The target is a response regulator from Aggregatilinea.

Target sequence: MPKILVVEDDGDLLYLYGTVLTRRGYGIEPVKRSADALLHLTNEPFDLIILDIGMPDISGLRILEFTHGDARLKQIPVIVVSANEQNASSARAWGVQHFFVKPVKMQDLVTLVDRLLQSSGGETGQT

Starting nanobody, numbered sequentially along the chain: DVQLQASGGGSVQAGGSLRLSCVASQNVFSIAYMGWYRQVPGSQRERVALIGEDYTDLAGSVEGRFTISRDNAKNSIYLQMNNLKPEDSAVYYCRARYKGSYWGQGTQVTVSS

Computed backbone of the complex, before any changes:
């Protein structure tokens, strides 16, 4: 079961992401703070990171710096979500290839997640 | 920055219906996630319903009885509450997530048996 780290400081948005992605059959590790996200990344494997870079502190960029600087972690695809499209340049500087400007249609997010994760799994024919 | 005005509360007998409305002071269609919450005195606010761009979610206690909807042209969300029960009595608040978190004034819902 693919496991997704979801970093978002707003509890209701984090709940929405969790609900939608769990219904797609993914494991979710919801995290509100970048320090907790870094701890999880150090201690357990993930197949995808969803990161809201518009959080109140600068820690969203710190997560990108951390993953980009680690040979294991930089292989993990990252989806950045932000209210501010100007953050796309900052995200690209850290190797992020997938960027959404809020509001994100959950269907568009799910479609991208499925494409990034199901190409490695290939077993979506079950009921 | 964003002001929310909630309305539509009132008194109703059990089994009745109410429709709450929440209007935002500015166009928040592009980045708003909105919701309804309720609070009984002495308790924490509990999440009742959330609405995003293409997704809705209802708390288990109200699923099948409440419906959340959105009218982007009017900057508004609604909570249709059917088959109301005395345990639904609370002050209802709307919330918008738009660069920050904004709360409306409460509207009282009172359900008598």
């Amino acid at each position: 079961m693919p496991k997704i780290l979801v970093v978002e400081d707003d509890g209701d948005l984090l709940y929405l992401y969790g609900t939608v992605l769990t219904r797609r059959g993914y494991g979710i590790e919801p995290v509100k703070r970048s320090a907790d996200a870094l701890l999880h990344l150090t201690n357990e494997p993930f197949d995808l990171i969803i990161l809201d870079i518009g959080m109140p502190d600068i820690s969203g960029l710190r997560i990108l710096e951390f993953t980009h600087g680690d040979a294991r972690l930089k292989q993990i695809p990252v989806i950045v979500v932000s209210a501010n499209e100007q953050n796309a340049s900052s995200a690209r500087a850290w190797g992020v290839q997938h960027f959404f400007v809020k509001p994100v249609k959950m269907q568009d997010l799910v479609t991208l997640v499925d494409r990034l994760l199901q190409s490695s799994g290939g077993e979506t024919g079950q009921t | 920055d964003v002001q929310l005005q909630a309305s539509g509360g009132g008194s109703v007998q059990a089994g009745g219906s109410l429709r709450l409305s929440c209007v935002a002071s500015q166009n928040v269609f592009s980045i708003a996630y909105m919701g309804w919450y309720r609070q009984v005195p002495g308790s924490q606010r509990e999440r009742v319903a959330l609405i995003g761009e293409d997704y809705t979610d209802l708390a288990g206690s109200v699923e099948g009885r409440f419906t959340i909807s959105r009218d982007n042209a009017k900057n508004s969300i609604y909570l249709q509450m059917n088959n109301l029960k005395p345990e639904d009595s609370a002050v209802y608040y709307c919330r918008a997530r738009y660069k920050g978190s904004y709360w409306g004034q409460g509207t009282q819902v009172t359900v008598s048996s």

All structures and binding outcomes described here come from computation rather than experiment.

## Design 1

Mutating F to W at position 29 and D to S at position 54 is predicted to destabilize the complex. In the parent (the best design so far, initially the starting nanobody), F29 of CDR1 only grazes target P103. D54 of CDR2 lies against target K105 and M106 and hydrogen-bonds to the backbone of M106 and Q107. The mutant cannot be placed reliably, and neither mutation can be singled out.

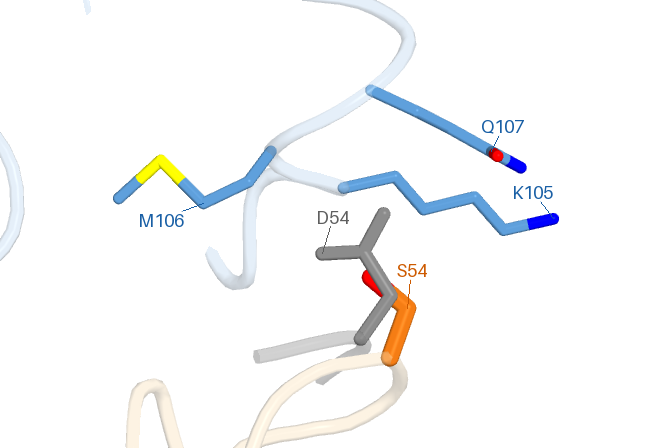
D to S at position 54 near target K105, M106 and Q107, with the old side chain gray, the new one orange and target residues blue. Dashes in these pictures mark polar contacts in a single prediction; the text counts only contacts that most of the models share.

## Design 2

Y to L at position 55, with R to I at position 95, gives a poorer predicted binder than the parent. Y55 in CDR2 covers target L16, V20 and M106 and hydrogen-bonds to R23, while R95 in CDR3 forms salt bridges with target D10 and D12. Neither aliphatic replacement can make those polar bonds, although the mutant's position is too uncertain to apportion the loss.

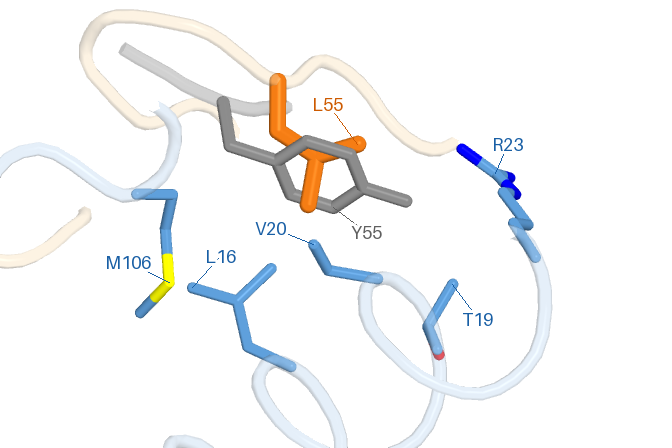
Y to L at position 55, with target L16, V20, R23 and M106.

## Design 3

With Y to K at position 33, predicted binding is weakened relative to the parent. The CDR1 tyrosine rests on L13 in a target helix. No dependable pose emerges for the mutant, but a flexible, charged lysine is plausibly a poor substitute for a ring against leucine.

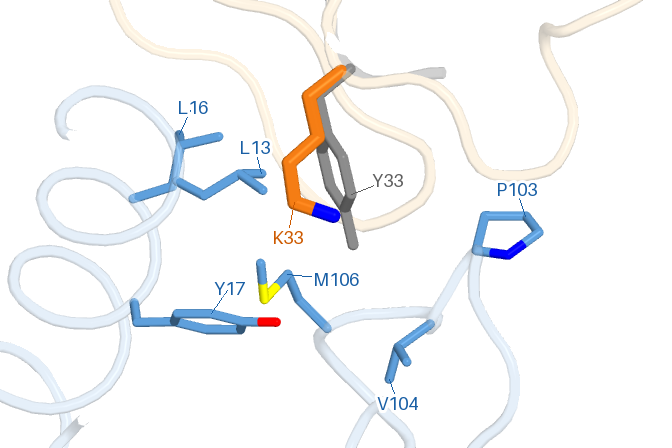
Y to K at position 33, laid onto the parent's pose, near target L13 and L16.

## Design 4

Taking the parent as the baseline, D to F at position 57 lowers predicted affinity. D57 in CDR2 touches target Y15 and hydrogen-bonds to it. Phenylalanine cannot make that bond, which may explain the loss, though its own contacts remain unresolved.

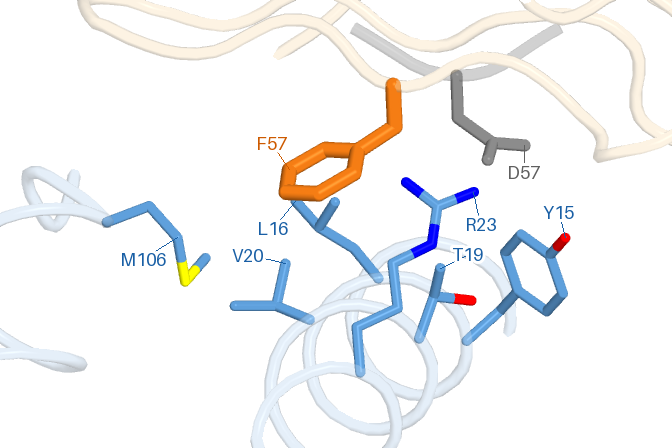
D to F at position 57, with target Y15, L16 and T19.

## Design 5

R to H at position 97 leaves the predicted stability of the complex about the same. The CDR3 arginine forms salt bridges with D9 and D10 in a target loop, whereas histidine stays against D10 and hydrogen-bonds to it. A polar contact apparently suffices here, but the parent keeps R97.

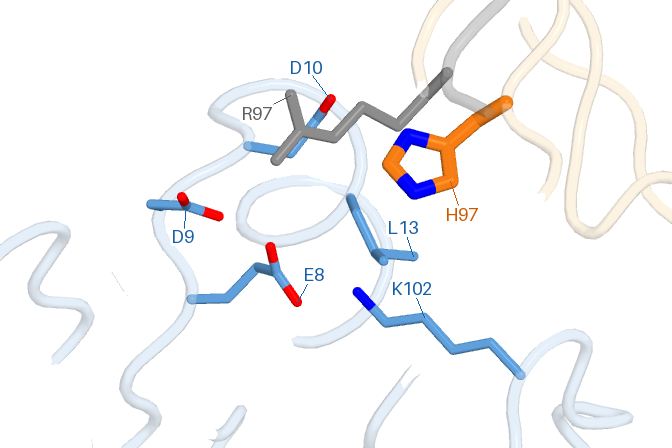
R to H at position 97, with target D9 and D10.

## Design 6

R to W at position 95 is expected to make the nanobody a poorer binder. Tryptophan has no positive charge to sustain the salt bridges with target D10 and D12, and the mutant has no trustworthy pose. This single mutation suggests that losing R95 could also account for design 2.

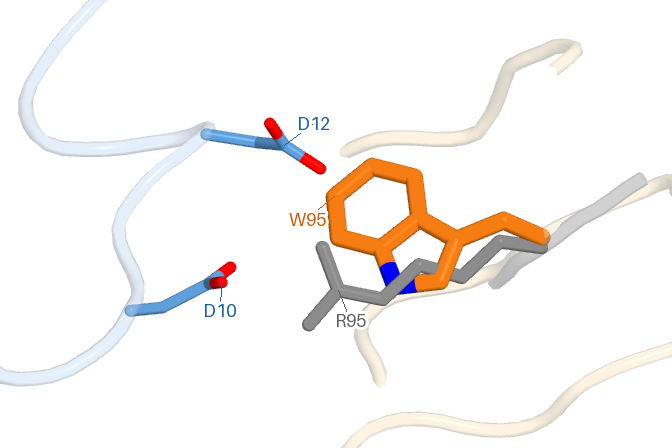
R to W at position 95, laid onto the parent's pose, with target D10 and D12.

## Design 7

For Y to M at position 55, predicted binding is roughly unchanged. Methionine might replace the tyrosine's nonpolar contact with target L16, V20 and M106, though not its hydrogen bond to R23. The placement is uncertain, so this is weak evidence of tolerance, and Y55 stays.

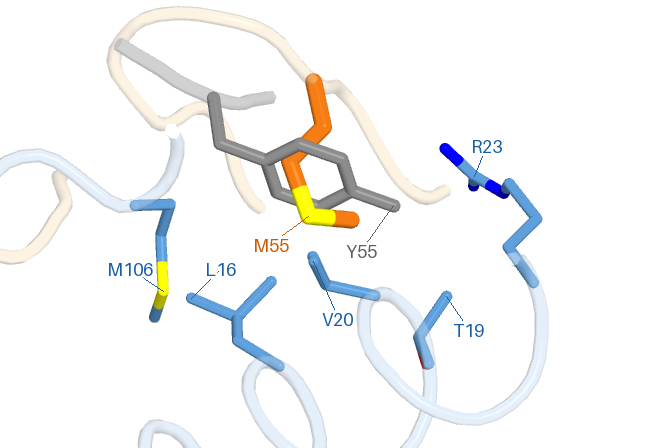
Y to M at position 55, with target L16, V20, R23 and M106.

## Design 8

E to A at position 53 raises predicted affinity above the parent's. Both residues at this CDR2 position touch K105 in a target loop, and the glutamate forms no salt bridge with it. The contacts do not explain the gain, although removing an unpaired charge may lower the cost of shedding water. This design becomes the parent.

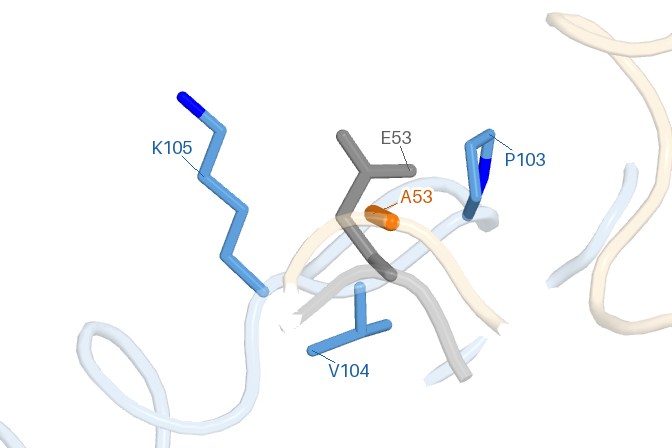
E to A at position 53, with target P103, V104 and K105.

## Design 9

A to D at position 32 is predicted to stabilize the complex. Alanine at this CDR1 position already contacts K102 in a target loop. Aspartate keeps that contact and adds a salt bridge to the lysine, the likely source of the gain. D32 is carried forward alongside A53.

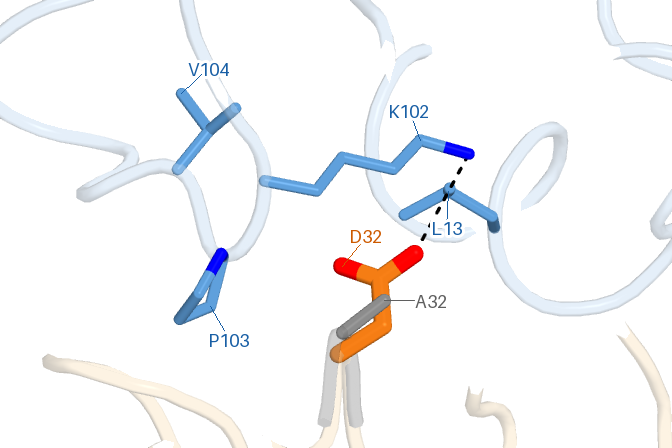
A to D at position 32, with target K102 and P103.

## Design 10

Together, F to S at position 29 and I to F at position 31 yield a better predicted binder. Both CDR1 positions only skim target P103, before and after. Elsewhere, binder R97 trades a salt bridge with target E8 for one with D10, and framework R47 loses its packing against target D12. These shifts do not clearly explain the gain, and neither mutation can be credited alone. Both enter the parent.

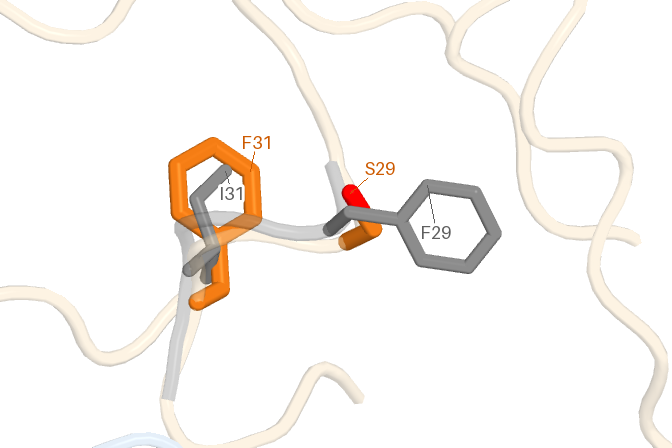
F to S at position 29 and I to F at position 31, with no target residue close enough to be drawn.

## Design 11

Predicted binding weakens with L to N at position 50. The CDR2 leucine meets L16 on the target helix, whereas asparagine leaves it and only brushes D12. Binder Y33 also loses its packing against target D12 and L13, and R47 its salt bridge with D12. The leucine pairing seems to support its neighbors, and L50 stays.

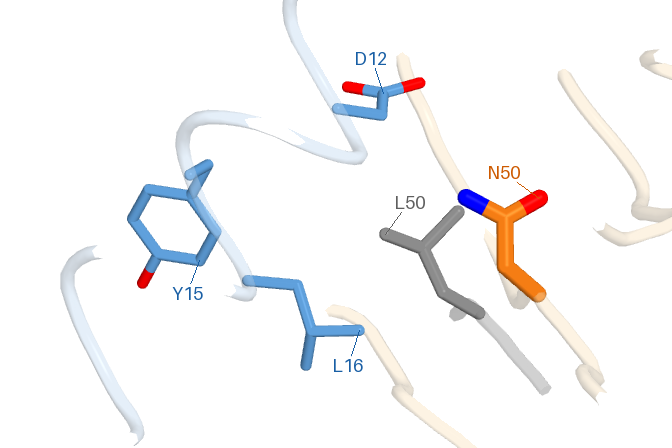
L to N at position 50, with target D12, Y15 and L16.

## Design 12

K to R at position 99 keeps predicted affinity near the parent's level. The CDR3 lysine lies against A83 in a target loop, and arginine makes only glancing contact there. This nonpolar contact seems to matter little, and K99 is retained.

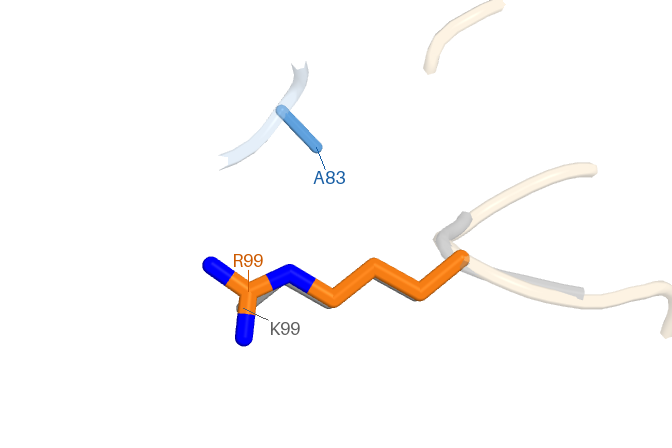
K to R at position 99, with target A83.

## Design 13

Combining D to E at position 32 with R to Y at position 95 destabilizes the modelled complex. E32 preserves the contact and salt bridge with target K102. Y95 forfeits the bridges to target D10 and D12 and scarcely reaches D10. Given design 6, position 95 is the likelier cause, though E32 is not tested alone.

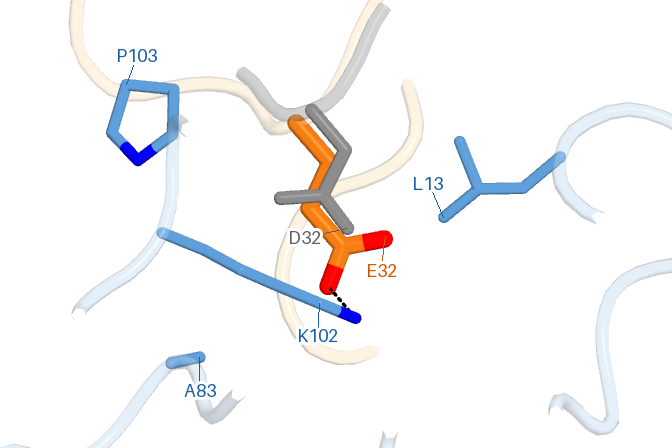
D to E at position 32, with target K102 and P103.

## Design 14

D to N at position 32 leaves a poorer predicted binder than the parent. Asparagine still touches target K102 but forms no salt bridge, and binder K99 loses contact with target A83. Because asparagine is nearly the size of aspartate, the result points to charge as the useful property.

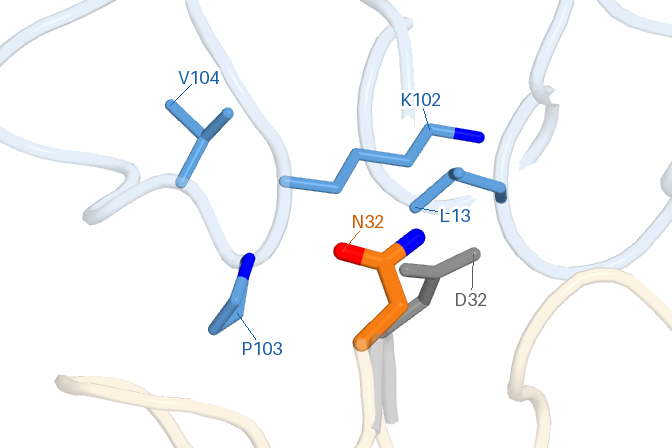
D to N at position 32, with target K102 and P103.

## Design 15

With L to Y at position 50, predicted binding is greatly weakened. Tyrosine keeps the contact with target L16, extends to Y15 and D12, and hydrogen-bonds to D12. However, binder R47 loses its salt bridge with D12, and D57 loses both its hydrogen bond and its contact with Y15. The larger ring probably displaces interactions worth more than those it adds.

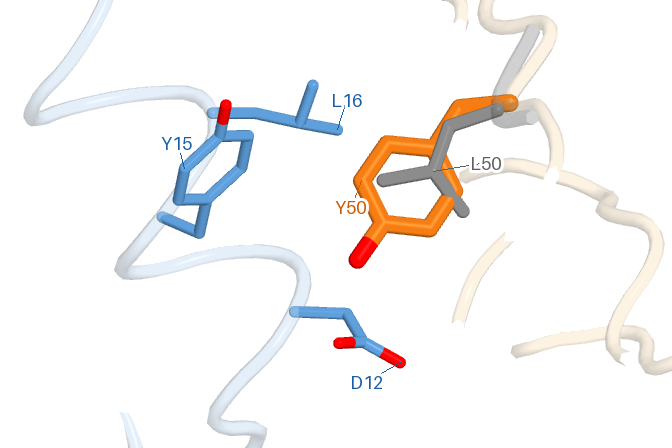
L to Y at position 50, with target D12, Y15 and L16.

## Design 16

Y to F at position 33 holds predicted affinity at about the baseline. Phenylalanine loses the tyrosine's hydrogen bond to target D10 but still covers D10, D12 and L13. Read with design 3, this suggests that the ring matters more than the hydroxyl. The parent keeps Y33.

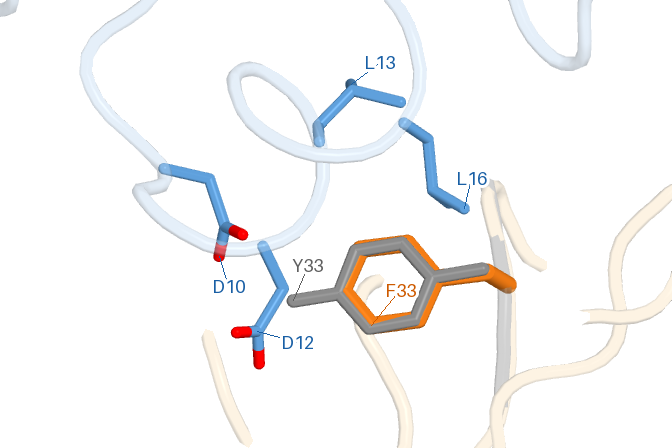
Y to F at position 33, with target D10, D12 and L13.

## Design 17

Y to F at position 33, paired with D to V at position 57, is predicted to destabilize the complex. F33 again loses the bond to target D10 and now also reaches L16. V57 stays against target Y15 and L16 but cannot hydrogen-bond to Y15. New contacts from binder L50 to target D12 and from Y55 to target V20 do not compensate. Since F33 alone is neutral, the lost bond at position 57 is the probable cause, consistent with design 4.

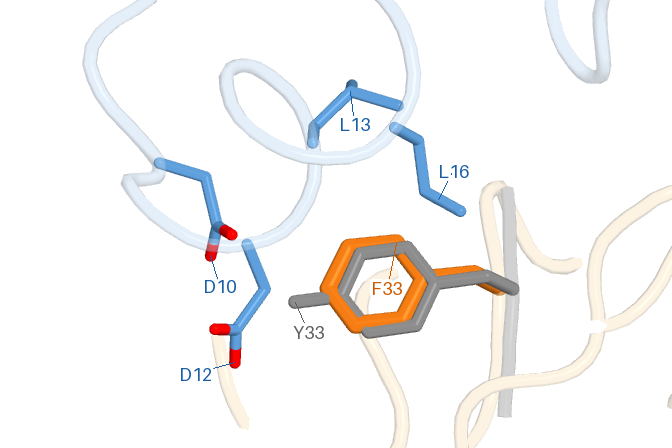
Y to F at position 33, with target D10, D12, L13 and L16.

## Design 18

F to V at position 31 and A to D at position 53 together give a poorer predicted binder. Position 31 remains marginal to target P103, and D53 touches target K105 without forming a salt bridge. Meanwhile, binder D32 loses its bridge to target K102. An unfavorable acid at position 53 would agree with design 8, but the mutations are not separated.

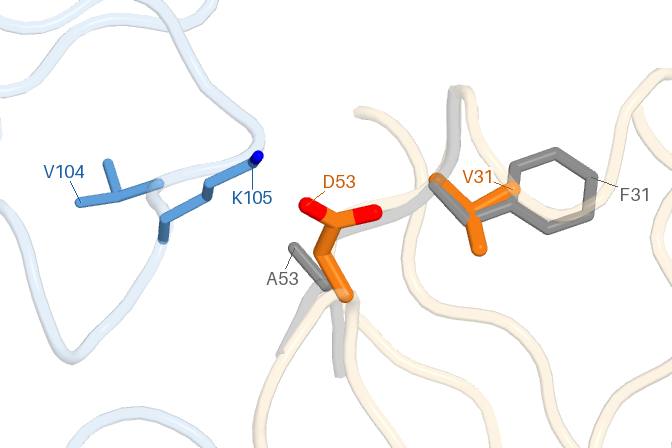
A to D at position 53 and F to V at position 31, with target V104 and K105.

## Final design

The best overall is design 10, which carries S29, F31, D32 and A53. It is predicted to bind far better than the starting nanobody, with a moderately confident interface.

Final sequence: DVQLQASGGGSVQAGGSLRLSCVASQNVSSFDYMGWYRQVPGSQRERVALIGADYTDLAGSVEGRFTISRDNAKNSIYLQMNNLKPEDSAVYYCRARYKGSYWGQGTQVTVSS

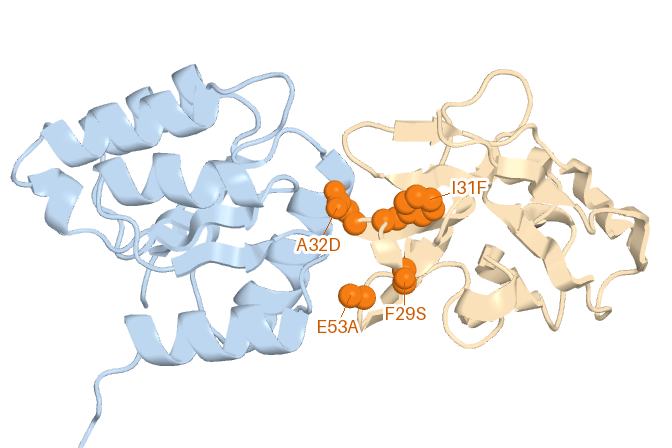
The final complex, with the target pale blue, the binder pale orange and side chains that differ from the start as orange spheres.

The predictions favor a binder that matches the target's charges. Binder R95 and R47 engage target D12, aided by a hydrogen bond from framework Y37. R95 also pairs with target D10, and R97 with D9 and D10, although histidine is tolerated at position 97. Opposite target K102, binder position 32 does best with a negative charge.

Along the target helix, the favored binder residues are an aromatic ring at position 33 over L13, leucine at 50 against L16, and a hydrogen-bonding aspartate at 57 beside Y15. Binder Y55 covers target L16 and M106, and D54 bonds to the backbone of M106 and Q107, though the need for these two side chains is less certain. Alanine suits position 53, next to target K105.

The predictions argue against uncharged replacements for R95 or D32, lysine at position 33, nonpolar residues at 57, an unpaired acid at 53, and a polar or bulky residue at 50.